# Fitting a minibinder to enterobactin synthase component D

How can a small protein cover a surface where oily and aromatic side chains lie among both positive and negative charges? Burying the former is favorable, but burying a charge without a partner is costly. This site on enterobactin synthase component D from Aeromonas diversa poses that problem to a 69-residue minibinder.

Target sequence: MALDLGVWGHRVCFDPARFGPQAWGDAGLLLPEALSRAAPKRQGEFLAGRLAAHQALLEQGIAGHEVGIGADRAPVWPAGFEGSISHTVLGSVGVALCAVRPGSAGIGLDMEAWLDEGEALRLWPVIADEGEWGRLARSSLGEARALTLLFSAKESLFKALYPRVGRYFDFLDASCLCLREGEITLALKTPLSGSLPAGWHCTLRWRPLEGGVLTWLLL

Starting binder: MEKTIEKYEVGKLSDGYYALRMVIREGDKVRRTAAVPIDEEELEKIKKENPGKITEVEEDDDFLVPRFR

Backbone model:
Amino acid sequence: MALDLGVWGHRVCFDPARFGPQAWGDAGLLLPEALSRAAPKRQGEFLAGRLAAHQALLEQGIAGHEVGIGADRAPVWPAGFEGSISHTVLGSVGVALCAVRPGSAGIGLDMEAWLDEGEALRLWPVIADEGEWGRLARSSLGEARALTLLFSAKESLFKALYPRVGRYFDFLDASCLCLREGEITLALKTPLSGSLPAGWHCTLRWRPLEGGVLTWLLL
Amino acid sequence: MEKTIEKYEVGKLSDGYYALRMVIREGDKVRRTAAVPIDEEELEKIKKENPGKITEVEEDDDFLVPRFR
């Protein structure tokens, strides 16, 4: 699976059925104490994301930084850098991805496996308002894939904005203005901070993967 | 349309955290928000501030926990 983010991105593939923290010993990564009681599957997924982050940081010339767990479970990046981590299972393959860059303008990325139609019908009210759902139903992607894309885009937006907002905000605090091939525009429905008023908008990029979708936002 | 919080629903996550979502009434409709990860200390605070409004749930089809994974 080839992933081109237009920035520094590192991908790790793993077998989710056989993956645990011991698989990362050769990479020199250690499980944080905060995850010592997590289920083995969660521990393995966490470490896969941190391996992707370790490699992304090496490309930036940064060795030895342990990407910790900060407020609201956000990753902790080296001073002067920002990044985003995502992992999911696409078909039978676990995938973890990380992008890192200098700066603080905002970066988010997210991967999601395609929802099936039953899942989409149950989940849409959590992810979208009625107007959005009506427009997604007319998308050439089909409603389930369009909802998957919207969910992923709102996740990428959350990750990119969280450092400036400092708190959780809901999916329905943003709305899709436009969806076209490779791009999706989201606008805030409520002010999130002084620099993020209602009506603030941005355009995220997206592309299909084998079994899912990748979204990203570089502000 | 007036929105009110009808109750909170809490599920246990595999990494030792909990996830909390709101059940919001908007007129004659009810919707559920995305779930927010919280720790046990935060959960206890919410229980104290909202007696009788906390329901424990098992993960279901619409119990979505989207944040930093």

Every complex here is modelled, and every outcome is predicted from those models rather than measured. Each variant is built on and compared with the current lead, the best design so far, and its edits carry forward only if it takes that place.

## S to E at position 14, R to Y at position 67, R to D at position 69

Problem: Binder S14 and R67 only graze the target, while R69 pairs with target E112 and hydrogen-bonds to H87. What does a more negative binder do?

Solution: It outperforms in silico and becomes the current lead. D69 keeps the hydrogen bond and forms salt bridges with target R42 and R50, while Y67 rests against target R73. Charge matching plausibly helps, though no edit is isolated.

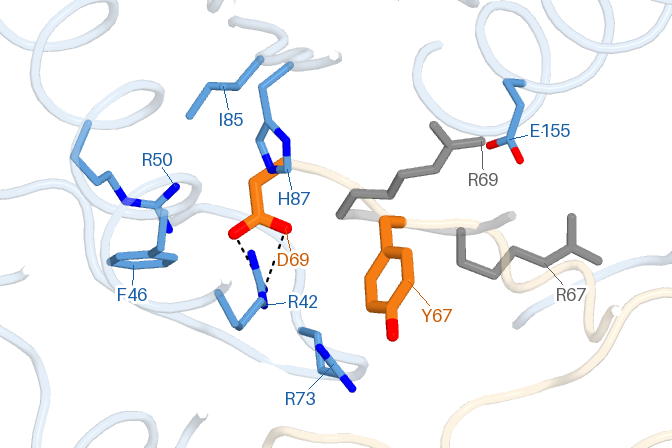
R to D at position 69 and R to Y at position 67, old side chains gray and new orange, with target R42, R50, R73 and H87 in blue. Each close-up shows one of several predicted models, with close polar atoms joined by dashes; the description keeps to bonds found in a majority of the models.

## Y to M at position 17, P to F at position 37, F to D at position 68

Problem: All three touch target R73, and binder F68 also nestles against target P75, F158 and Y162. Can these rings be exchanged?

Solution: The edits are predicted to be severely damaging, and no reliable placement emerges. One likely cost is putting aspartate among nonpolar rings.

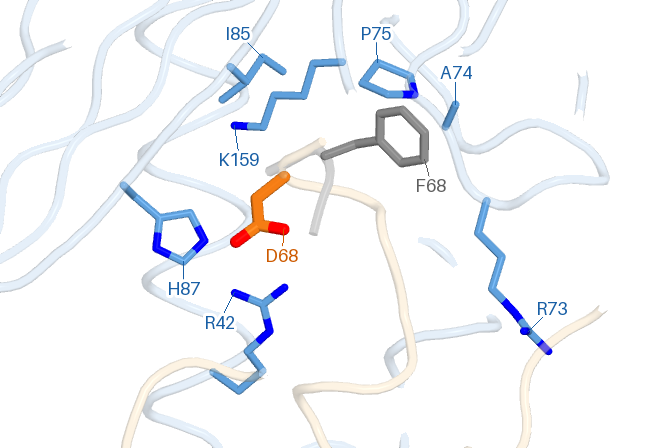
F to D at position 68, near target R73, P75 and K159.

## P to R at position 66

Problem: Binder P66 lies against target F158 and Y168. Does a long, charged side chain belong here?

Solution: This variant is far more likely to bind, by the model, and becomes the current lead. R66 keeps both contacts, adds target F171, pairs with E155 and hydrogen-bonds to the K154 and F169 backbones. Its hydrocarbon stem apparently suits the aromatic walls while its tip finds oxygen partners.

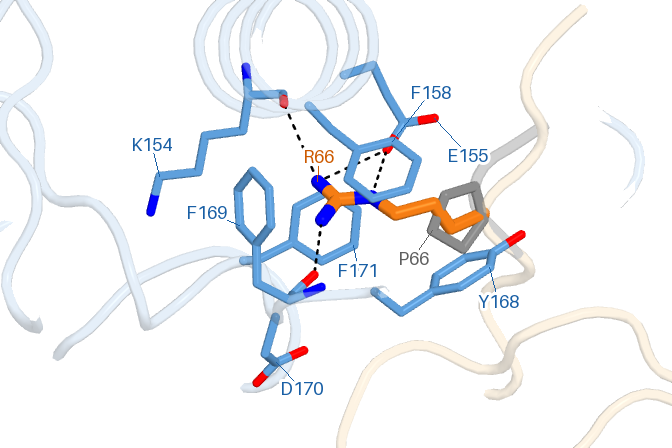
P to R at position 66, among target E155, F158, Y168 and F171.

## E to M at position 42, D to P at position 62, F to Y at position 68

Problem: Binder E42 now pairs with target R73, D62 skims the surface, and F68 meets target P75, F158 and Y162. How do their replacements fare?

Solution: The variant underperforms badly in silico. M42 loses the salt bridge and Y68 loses target P75, and either loss could contribute.

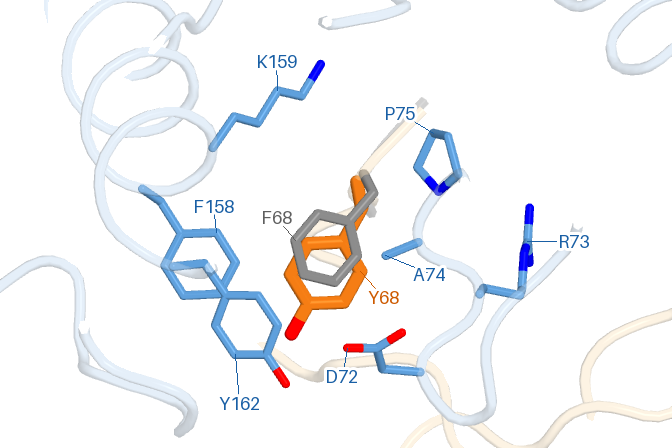
F to Y at position 68, beside target P75, F158 and Y162.

## D to S at position 15, K to E at position 29, R to E at position 32

Problem: Binder D15 touches target A38, K29 pairs with target E130, and R32 brushes target V126. What follows when two charges reverse and another disappears?

Solution: Binding is much less likely, by the model, which finds no convincing arrangement. Repulsion between binder E29 and target E130 is one possible cause.

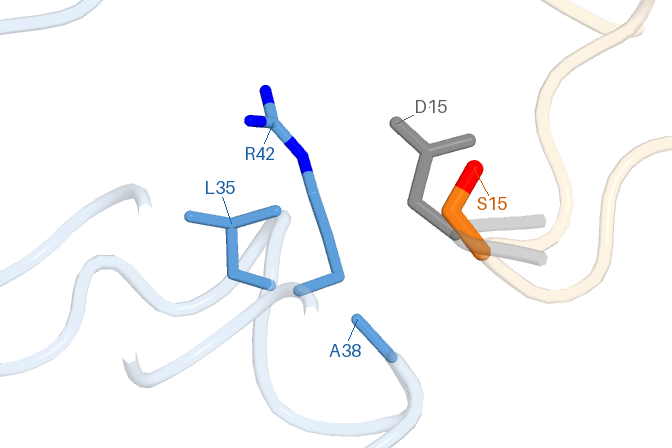
D to S at position 15, overlaid on the earlier pose near target L35, A38 and R42.

## V to L at position 36, D to P at position 61, R to K at position 66

Problem: Binder V36 touches target Y168, while D61 and R66 pair with target R122 and E155, respectively. Can the substitutes stand in?

Solution: They are predicted to be damaging. L36 and K66 retain aromatic neighbors, but both salt bridges vanish. Proline has no charge, and lysine probably cannot reproduce arginine's broad bonding tip.

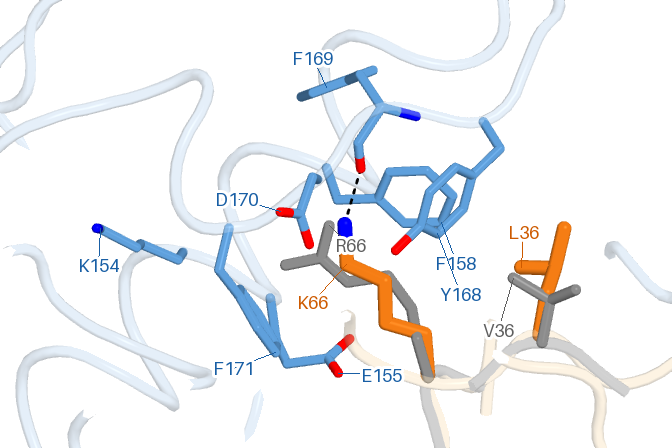
R to K at position 66 and V to L at position 36, near target E155 and Y168.

## R to V at position 31, V to S at position 36, D to W at position 61

Problem: Binder R31 and D61 pair with target D170 and R122, and V36 meets target Y168. Will neutral residues serve?

Solution: The variant strongly underperforms in silico. S36 still reaches target Y168, but V31 and W61 find no lasting partners, suggesting that the lost charge pairs matter.

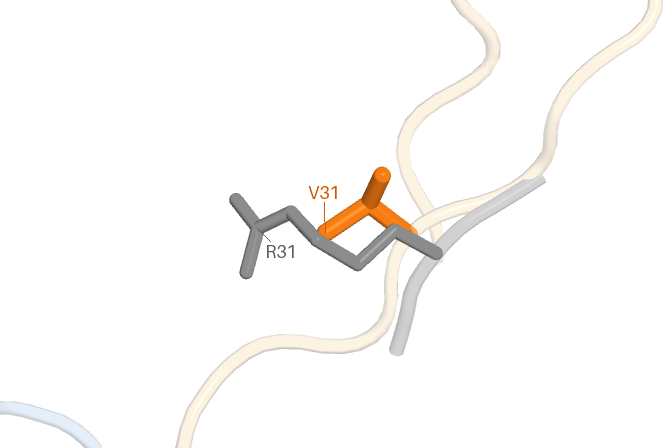
R to V at position 31, with the old binder laid onto the new pose and no target residue close enough to draw.

## E to W at position 42

Problem: Binder E42 reaches from its helix to target R73. Tryptophan can stack on arginine, so can it replace a salt bridge?

Solution: This single edit is predicted to be highly damaging, leaving the binder's placement uncertain. Lost attraction, added bulk or both may be responsible.

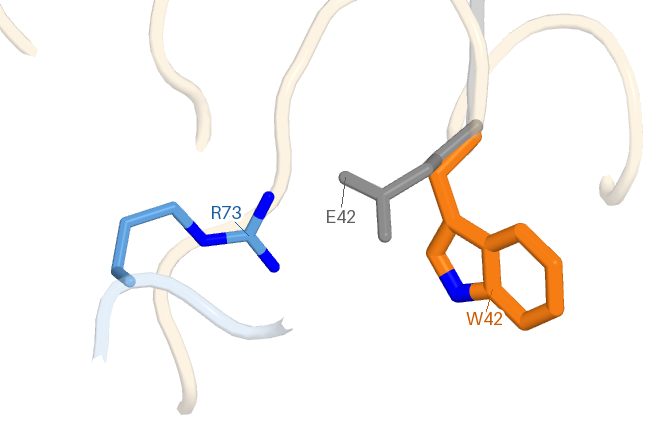
E to W at position 42, overlaid on the earlier pose beside target R73.

## L to K at position 13, V to I at position 36, T to K at position 55

Problem: Of these binder strand residues, only V36 steadily touches the target, at Y168. What do two lysines and an extra carbon change?

Solution: They are predicted to be advantageous, and the variant becomes the current lead. I36 still meets target Y168, neither lysine makes lasting contact, and binder F68 gains a backbone hydrogen bond to target K159. A subtle repositioning may help, but the contacts single out no edit.

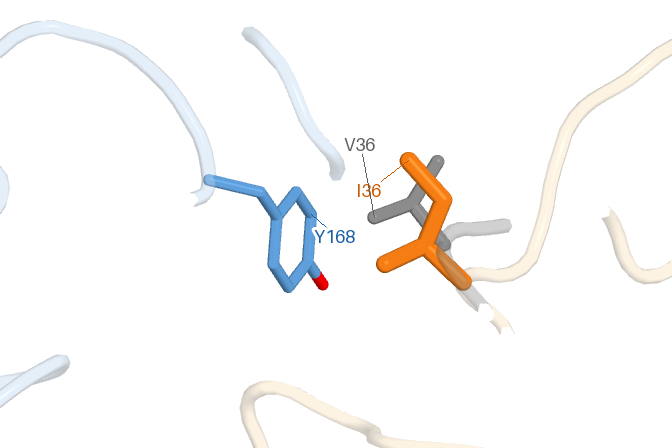
V to I at position 36, beside target Y168.

## D to E at position 61, L to Y at position 64, D to E at position 69

Problem: Binder D61 pairs with target R122, L64 covers target V126, I127 and F151, and D69 bridges target R42 and R50. Is there room for larger residues?

Solution: The variant is far less likely to bind, by the model. E61 keeps its partner, but Y64 leaves target V126 and I127, and E69 loses target R42. Size may matter in both places.

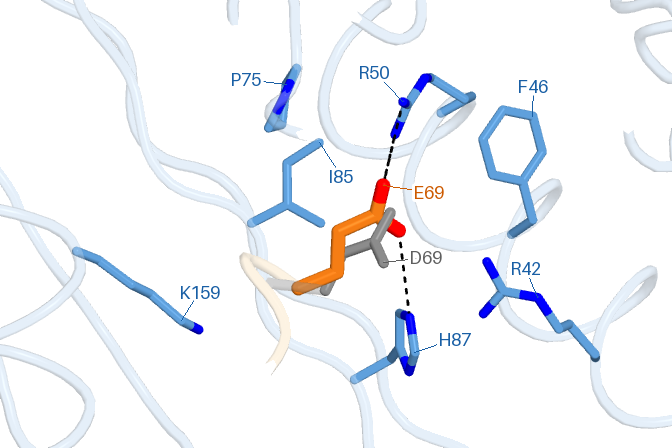
D to E at position 69, near target R42, R50 and H87.

## R to H at position 31, R to E at position 32, F to I at position 68

Problem: Binder R31 pairs with target D170, R32 is peripheral, and F68 fills the target pocket around F158 and Y162. Does the interface accept these swaps?

Solution: They are predicted to be very damaging, with no dependable complex. Losing a charge pair and a ring together could explain this.

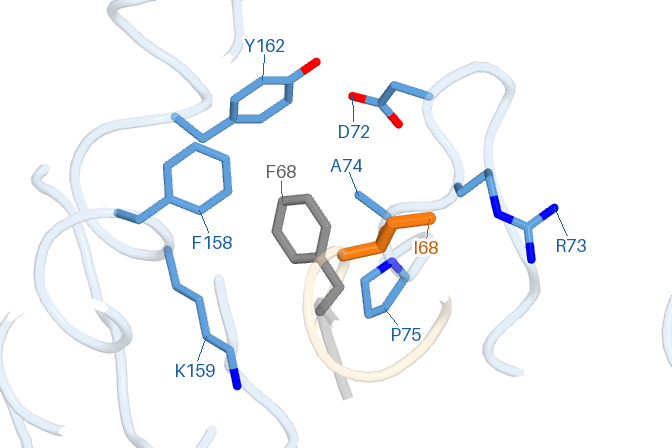
F to I at position 68, near target P75, F158 and Y162.

## Y to W at position 17, T to E at position 33, D to Y at position 62

Problem: Binder Y17 hydrogen-bonds to the backbone of target A34, while T33 and D62 make only glancing contact. What does more bulk bring?

Solution: The variant underperforms in silico. W17 and Y62 touch target R73 and R122, but the hydrogen bond disappears, and E33 approaches target D170, probably repelling it.

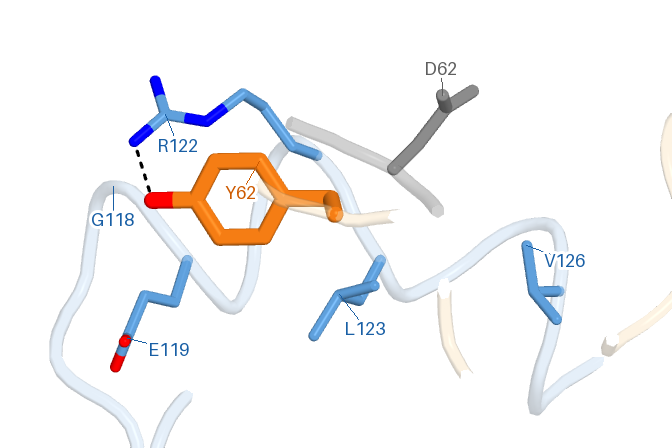
D to Y at position 62, near target R122, L123 and V126.

## P to A at position 37, D to L at position 62, Y to T at position 67

Problem: Binder P37 bonds through its backbone to target R73, while D62 and Y67 hardly engage. Are these side chains dispensable?

Solution: Binding is less likely, by the model. A37 keeps the bond, and local contacts explain little. The cost may be indirect, since binder D61 loses target R122.

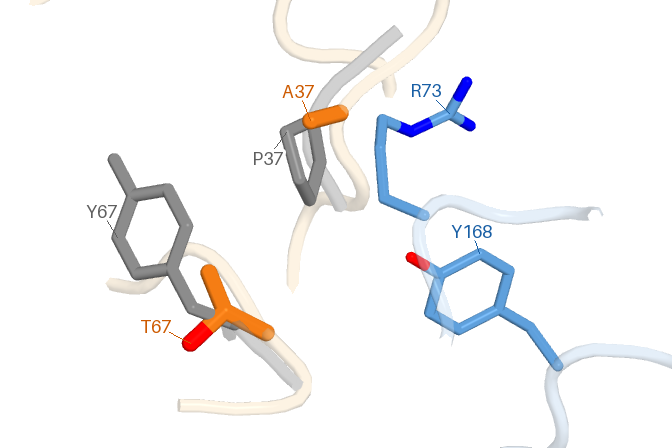
P to A at position 37 and Y to T at position 67, with target R73 and Y168.

## P to W at position 37, I to D at position 38, F to I at position 68

Problem: Binder P37 bonds to target R73, I38 brushes it, and F68 occupies the adjoining pocket. Can this region be reshaped?

Solution: The variant underperforms sharply in silico. W37 loses the bond, D38 finds no partner, and I68 loses neighbors including target P75 and K159. Isoleucine probably fills the pocket less well than a flat ring.

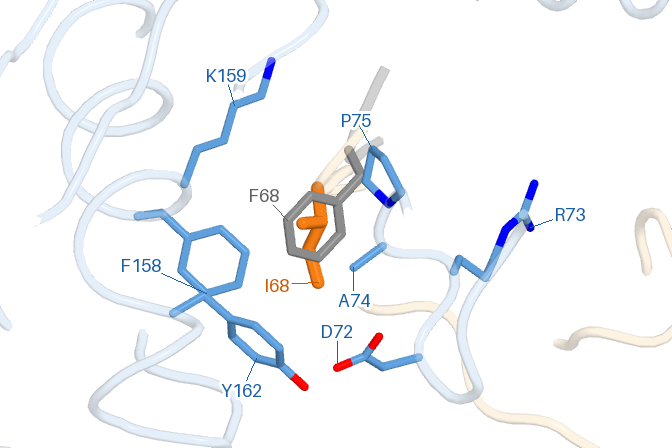
F to I at position 68, with target R73, P75 and K159.

## E to Q at position 14, D to T at position 15, D to T at position 61

Problem: Binder E14 and D15 skim the target loop around A38, and D61 pairs with target R122. What happens without these acids?

Solution: The edits are predicted to be tolerated, and the current lead stays. Q14 bonds backbone to backbone with target A39 and T15 touches target R42, perhaps offsetting the lost salt bridge.

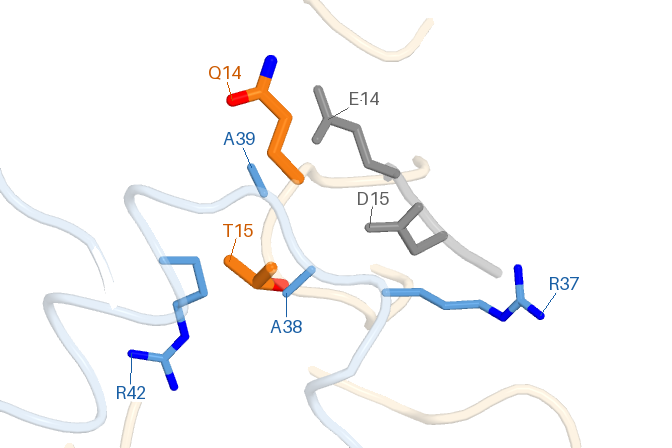
E to Q at position 14 and D to T at position 15, near target A38, A39 and R42.

## Y to R at position 67

Problem: Binder Y67 lightly touches target E155 and K159. Does restoring the original arginine matter?

Solution: The variant performs about equally in silico and is not kept. R67 sits near the like-charged target R42, but binder D15 gains a salt bridge there, possibly compensating.

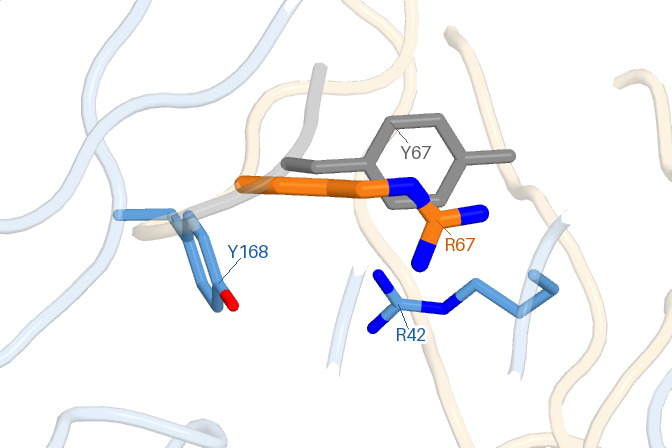
Y to R at position 67, with target R42 and Y168.

## I to L at position 36, D to V at position 61, D to R at position 69

Problem: Binder I36 meets target Y168, D61 pairs with target R122, and D69 bridges target R42 and R50. How does the original terminal arginine fare in this company?

Solution: Binding is far less likely, by the model. L36 keeps its contact, but all three salt bridges go. Arginine presumably suits the positive patch poorly.

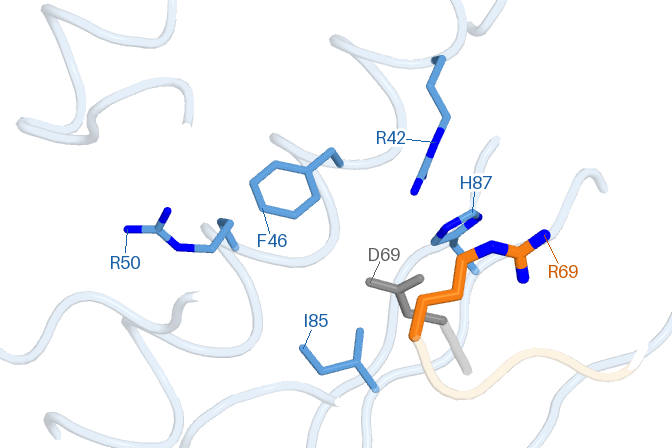
D to R at position 69, near target R42, R50 and H87.

## K to Y at position 29, E to W at position 42, Y to F at position 67

Problem: Binder K29 and E42 pair with target E130 and R73, while Y67 is marginal. Can aromatics serve at all three?

Solution: The edits are predicted to be heavily damaging. Y29 and W42 make no stable contact, and F67 remains marginal. The missing salt bridges are a likely cause.

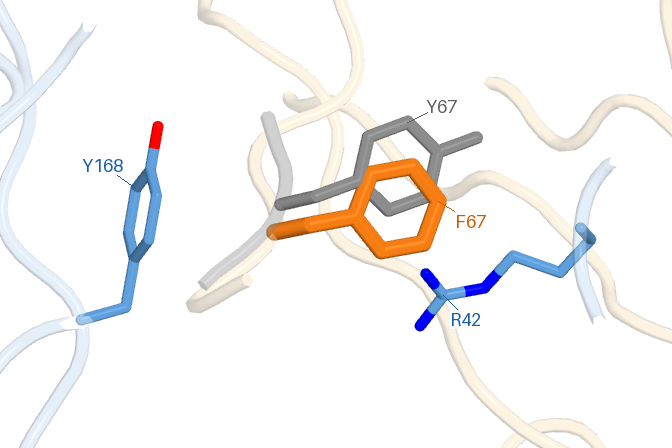
Y to F at position 67, with target R42 and Y168.

## What the target wants

The best design overall combines L to K at position 13, S to E at position 14, V to I at position 36, T to K at position 55, P to R at position 66, R to Y at position 67 and R to D at position 69. Its interface is confidently modelled, and it far outperforms the start in silico.

Final binder: MEKTIEKYEVGKKEDGYYALRMVIREGDKVRRTAAIPIDEEELEKIKKENPGKIKEVEEDDDFLVRYFD

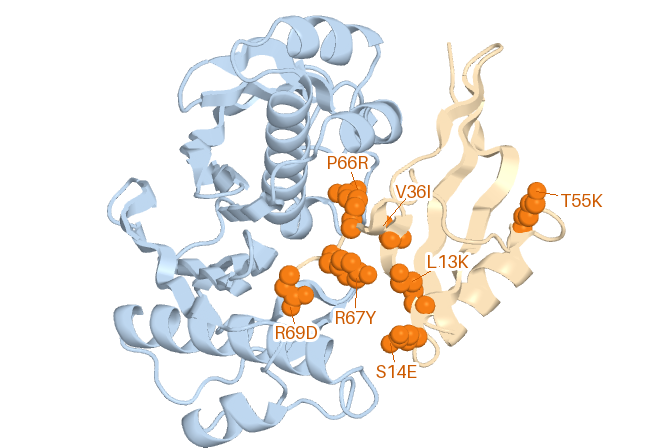
The final complex, target pale blue and binder pale orange, with side chains that differ from the start as orange spheres.

The predictions favor three anchors at the binder's tail: arginine at 66 to reach target E155 between aromatic rings, phenylalanine at 68 for the target pocket lined by P75, F158 and Y162, and aspartate at 69 for target R42 and R50. Of these, only R66 is supported by an isolated edit.

Around them, the models favor branched hydrocarbons, with binder I36 on target Y168 and binder L64 on target V126, I127 and F151. They also favor opposite charges, with binder K29, R31 and E42 facing target E130, D170 and R73, respectively. The pair between binder D61 and target R122 appears more negotiable, as do binder positions 14, 15 and 67. The predictions argue against tryptophan at 42 and, less directly, against replacing F68, enlarging residues 64 and 69, or placing acids beside target E130 and D170.